Q: How does a small protein grip a mostly helical surface where leucines, valines and alanines lie among polar and charged side chains? That is the problem posed by this site on a DciA family protein from Streptomyces, and the binder is a 78-residue minibinder.

The target: MTMALSRPDWFDDLDAWWRTALGVEASSHLEPLGVDTEGRLHLRGITVAWAAQATVLSAALTARLNAALPPPAQITGIVVRPAPE

The starting binder: DDAAFEVFQRIQARFYRRYARRRSDDEEAAEEALEEVVDEIPEEEIELLRRLVRGPGLDEFHRIFLEVLLRRVRRRRA

A: It has to cover the greasy parts while leaving the polar groups with partners. All structures and binding effects here are computed, not measured, and may be mistaken.

Q: Does predicted binding get better or worse with the E27T+F65Q variant?

A: Worse, most likely. The binder's position 27, in helix 2, still touches target T55. In helix 4, Q65 keeps phenylalanine's contacts with target Q53 and L57 and adds a hydrogen bond to Q53, but an amide is probably a poorer cover for leucine.

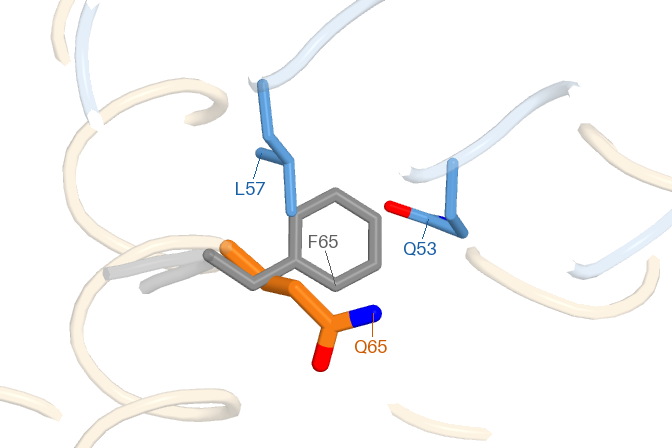
F65Q beside target Q53 and L57, with the old side chain gray, the new one orange and target residues blue. Here and below, any dashes link polar atoms that lie close in one sampled model; only those that persist from model to model count as bonds in the text.

Q: Is the modelled binding of D2E+Y19F+D59E stronger or weaker?

A: Neither; about equal. Binder position 2 has no lasting target contact. F19, in helix 1, covers target V48 and A52 as tyrosine does, so the hydroxyl seems dispensable. Loop residue E59 keeps target G23 but loses L22.

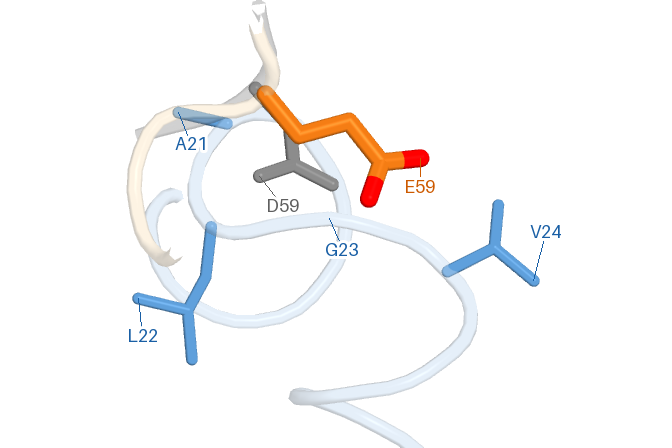
D59E near target A21, L22, G23 and V24.

Q: Is F61R+R71E predicted to bind more or less avidly than the current lead?

A: Far less avidly, with no reliable binding arrangement. The binder's F61, in helix 4, nestles among target L22, A26, L30, W50, Q53 and L57. Burying a charge in that largely nonpolar pocket is the likely trouble, since R71 has no regular target partner.

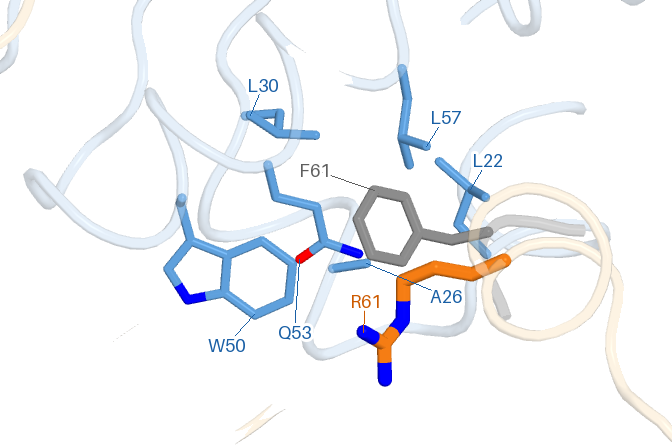
F61R amid target L22, A26, L30, W50, Q53 and L57.

Q: Is D59E+H62N+I64L expected to bind more tightly?

A: No, more weakly. The binder's L64 meets target L57 and R64 as isoleucine does, position 62 still only grazes target E25, and E59 trades target L22 for a hydrogen bond to V24's backbone. Binder L34 loses target V56, and binder E60 loses its backbone bond to A21. These losses may matter, but no single mutation can be blamed.

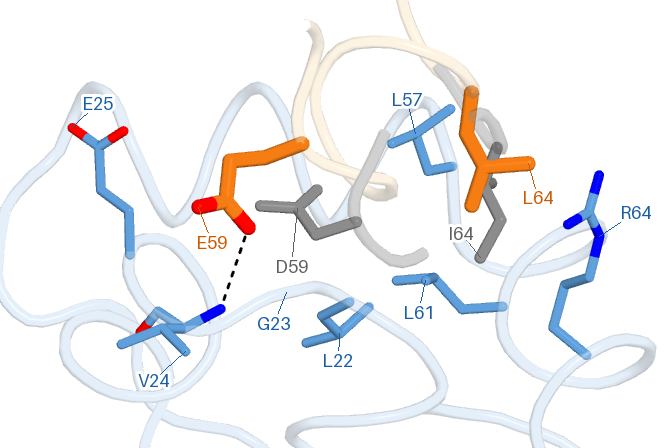
D59E and I64L with target L22, G23, V24, L57 and R64.

Q: With Y16S+E31V+R72I, would the modelled complex be more or less stable?

A: About equally stable. In helix 1, the binder's S16 still touches target A49, suggesting that a ring is unnecessary there. Position 31 still just brushes target V56, and position 72 loses its faint contact with it.

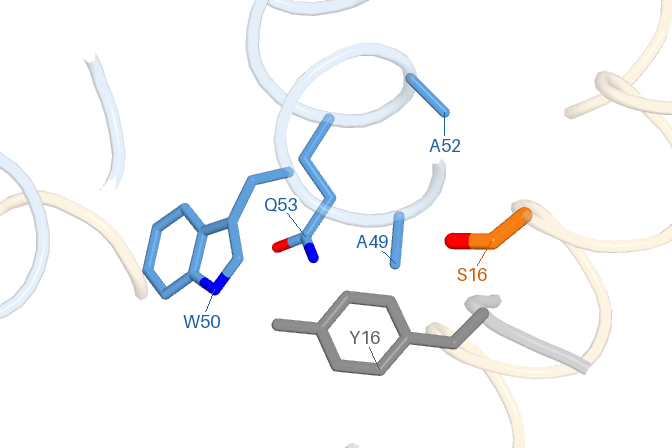
Y16S near target A49, W50, A52 and Q53.

Q: F61S+F65M: predicted gain, loss or wash?

A: Loss. The binder's S61 hydrogen-bonds to the backbone of target L22, E25 and A26, but no longer reaches L30, W50, Q53 or L57. M65 picks up W50, yet apparently neither that nor the new bonds compensate for an emptied pocket.

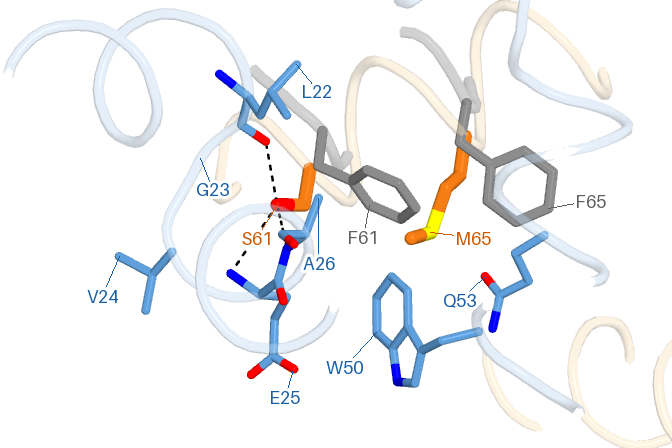
F61S and F65M with target L22, E25, A26, W50 and Q53.

Q: Does A30N+D59Y+E60W make predicted binding better or worse?

A: Much worse, and no credible complex emerges. In the current lead, binder E60 lies against target W17, A21 and L22, bonds backbone to backbone with the latter two, and forms a salt bridge with R64. Tryptophan cannot supply that charge. Enlarging D59, or A30 near target A52, T55 and V56, could also hurt.

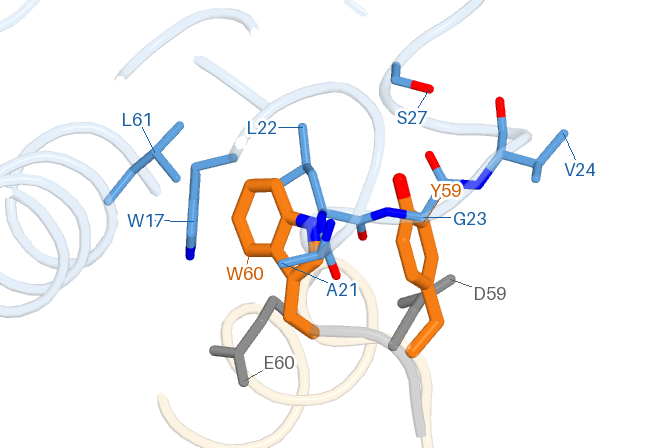
E60W and D59Y laid onto the earlier design's pose, near target W17, A21, L22 and G23.

Q: Stronger or weaker in the prediction for D59S+F61Y?

A: Weaker. The binder's Y61 keeps the pocket contacts and hydrogen-bonds to target Q53, but positions 60 and 61 both lose their backbone bonds to target L22, which S59 hardly reaches. The added hydroxyl or the shortened loop side chain may disturb that backbone pairing.

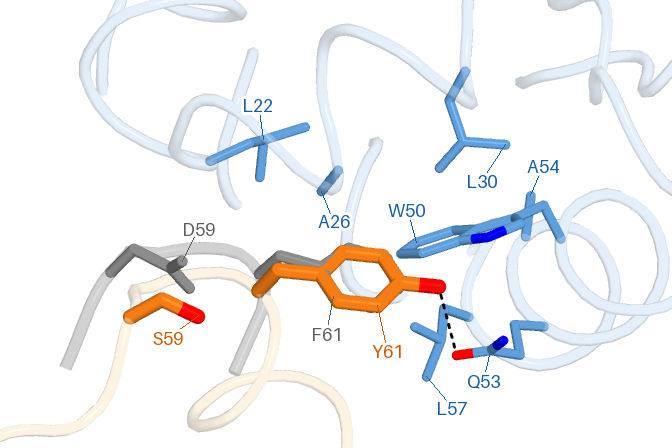
F61Y and D59S with target L22, A26, W50, Q53 and L57.

Q: Should Y19W+E60Q bind more or less avidly, going by the model?

A: Much less avidly, without a trustworthy placement. At binder position 60, glutamine has glutamate's shape but no charge to pair with target R64. The bulkier W19 could also crowd target V48 and A52, so the causes cannot be separated.

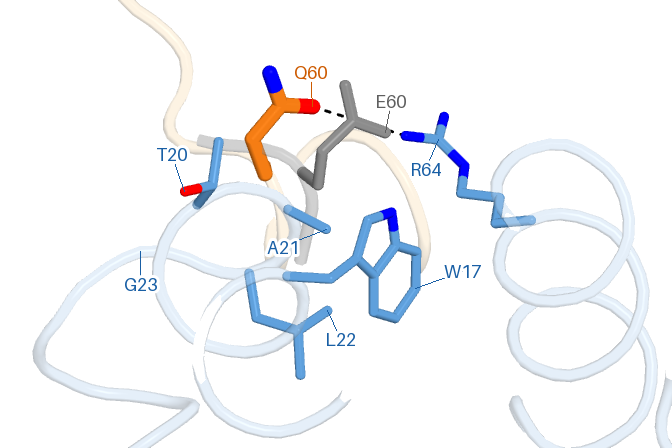
E60Q near target W17, A21, L22 and R64.

Q: Does A30S+L34A+V68I bind more tightly in the prediction?

A: No, far more weakly, and its position on the target is uncertain. In the current lead, binder L34 in helix 2 covers target V56, V68 in helix 4 covers L57, and A30 sits at the margin. Shrinking L34 plausibly removes hydrophobic support, though the subtler mutations may contribute.

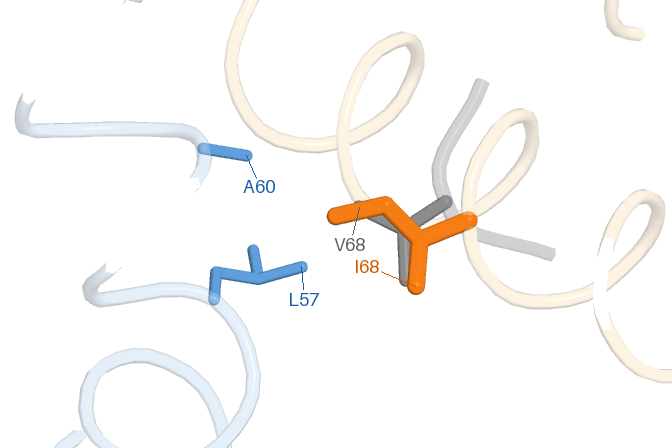
V68I beside target L57 and A60.

Q: Would Y16V+Y19F+E31I make the computed complex more or less stable?

A: More stable, so this variant becomes the current lead, carrying all three mutations forward. The binder's V16 still meets target A49, F19 meets V48 and A52, and I31 only skims V56. These unchanged contacts don't explain the gain, although shedding polar groups beside a nonpolar patch may help.

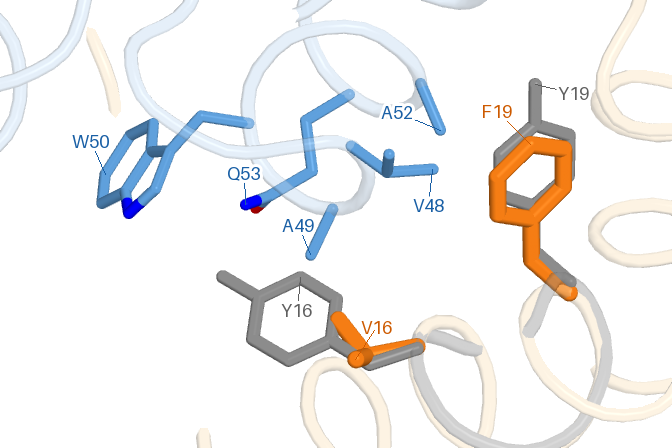
Y19F and Y16V with target V48, A49, W50, A52 and Q53.

Q: Is E27T+E60W a gain, a loss or a wash in predicted binding?

A: A large loss, and the binder shifts. Its W60 touches target L22, L61 and R64, but the salt bridge and the backbone-to-backbone bonds are gone. T27 leaves target T55 to hydrogen-bond with S58, and binder D59 ends up near the like-charged target E25. Bulk seems a poor substitute for E60's polar pairing.

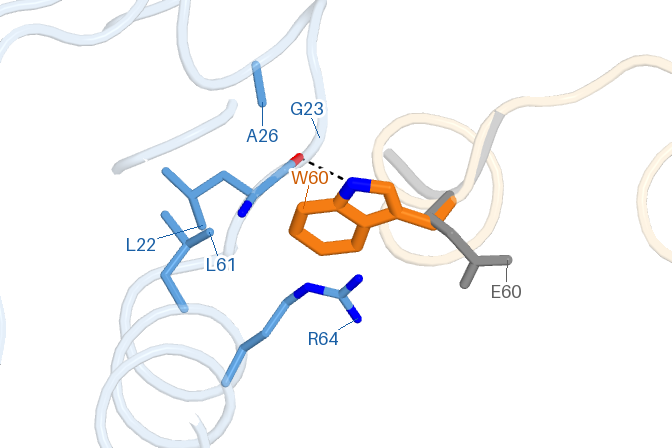
E60W near target L22, L61 and R64, with the old binder laid onto the new pose.

Q: Is binding expected to get better or worse with F15W+E27W+F61V?

A: Far worse, with no convincing docked structure. Valine is greasy but probably too short to fill the pocket around binder F61. The tryptophans also add bulk where binder F15 meets target A52, Q53 and V56, and where E27 meets T55.

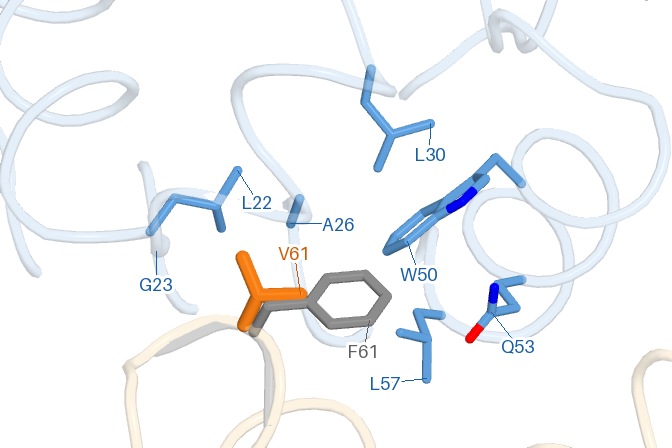
F61V laid onto the earlier design's pose, among target L22, A26, L30, W50 and L57.

Q: For F19L+F61N, is computed binding stronger or weaker?

A: Much weaker, and the model finds no dependable fit. The binder gives up the ring over target V48 and A52, as well as the ring in the pocket. Small, polar N61 is the likelier cause, though it isn't tested alone.

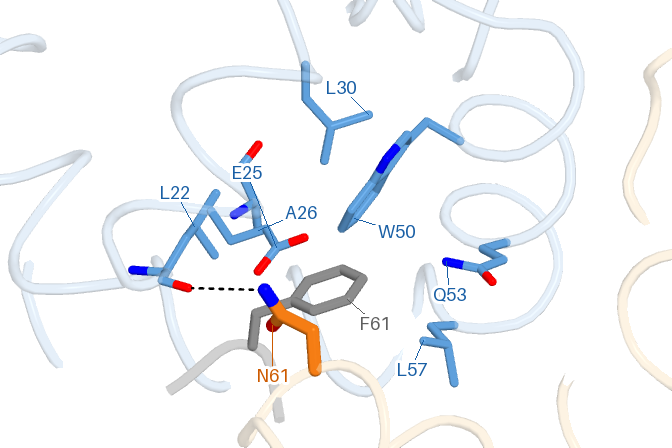
F61N among target L22, A26, L30, W50, Q53 and L57.

Q: Is Q9R+F65W expected to bind more or less avidly than the current lead?

A: More avidly, and both mutations join the current lead. In helix 1, binder Q9 has no stable target partner, whereas R9 forms a salt bridge with target E25. W65 keeps the contacts with target Q53 and L57 and hydrogen-bonds to Q53, while binder Q12 loses its bond to that residue. Unlike glutamine, tryptophan offers a donor along with a broad nonpolar face. Either mutation, or both, may account for the gain.

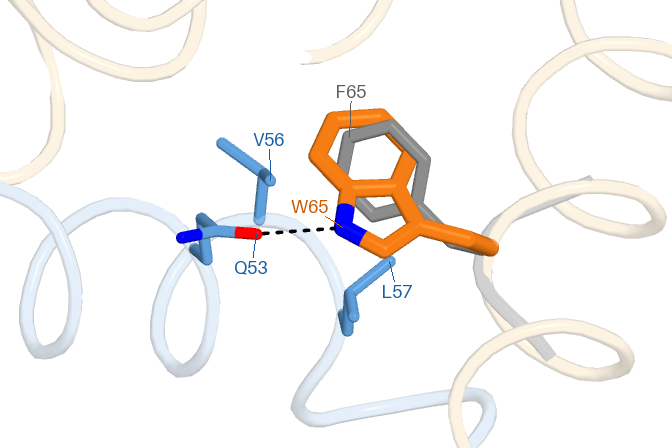
F65W beside target Q53, V56 and L57.

Q: Does the model have E60T+I64V+W65F binding more tightly?

A: No, much more weakly. The binder's T60 loses target W17, the R64 salt bridge and the backbone-to-backbone bonds, though it does hydrogen-bond to A21's backbone. V64 retains isoleucine's partners, and the Q53 hydrogen bond passes back from position 65 to Q12. Since earlier leads tolerate F65, losing E60 is the main suspect.

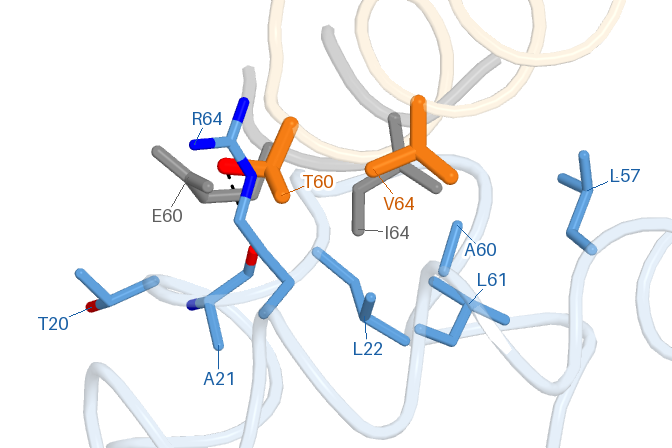
E60T and I64V with target A21, L22, L57, A60, L61 and R64.

Q: With E60P+F61W, is the predicted complex more or less stable?

A: Less stable. The binder's W61 fills the pocket, additionally reaches target L30 and L61, and hydrogen-bonds to Q53. But P60, with neither a charge nor a backbone NH, loses the R64 salt bridge and the backbone bonds to A21 and L22. That could mask any benefit from tryptophan.

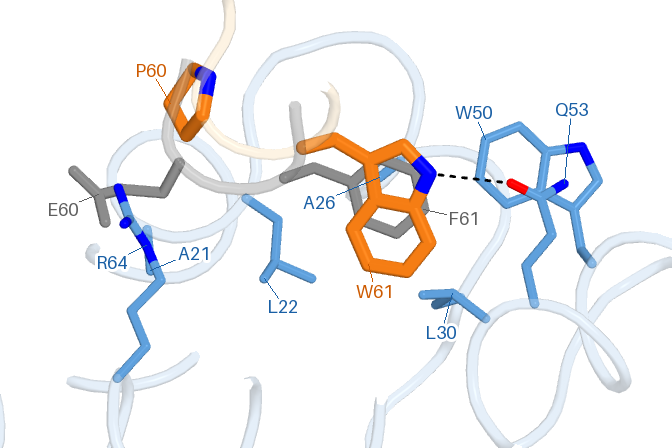
F61W and E60P with target A21, L22, L30, W50, Q53 and R64.

Q: Which design comes out best overall?

A: The one carrying Q9R+Y16V+Y19F+E31I+F65W. Its predicted binding is far better than the starting binder's, and its interface is modelled with confidence.

Its sequence: DDAAFEVFRRIQARFVRRFARRRSDDEEAAIEALEEVVDEIPEEEIELLRRLVRGPGLDEFHRIWLEVLLRRVRRRRA

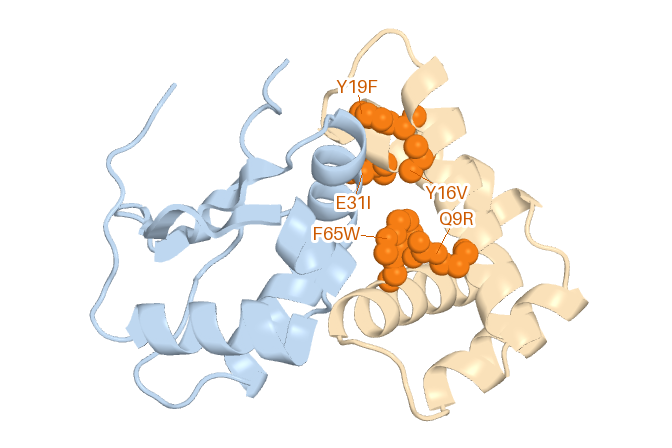
The whole final complex, with the target pale blue, the binder pale orange and side chains that differ from the start as orange spheres.

Q: What does this target want from a binder?

A: The predictions favor an interface centered on helix 4: F61 in the pocket lined by target L22, A26, W50 and L57, and E60 pairing with target R64, both also bonding to the target's backbone. Every variant replacing either fares worse, though always alongside other mutations.

Around them, the predictions favor hydrophobic binder residues: I64 and V68 on target L57, F15 and L34 on V56, and F19 and V16 over V48, A49 and A52. The best design also has nonpolar I31 at the rim, W65 combining cover for target L57 with a bond to Q53, and R9 opposite target E25.

They argue against small or charged side chains at binder position 61, removing the acid at 60, and trading nonpolar packing or backbone pairing for extra side-chain hydrogen bonds.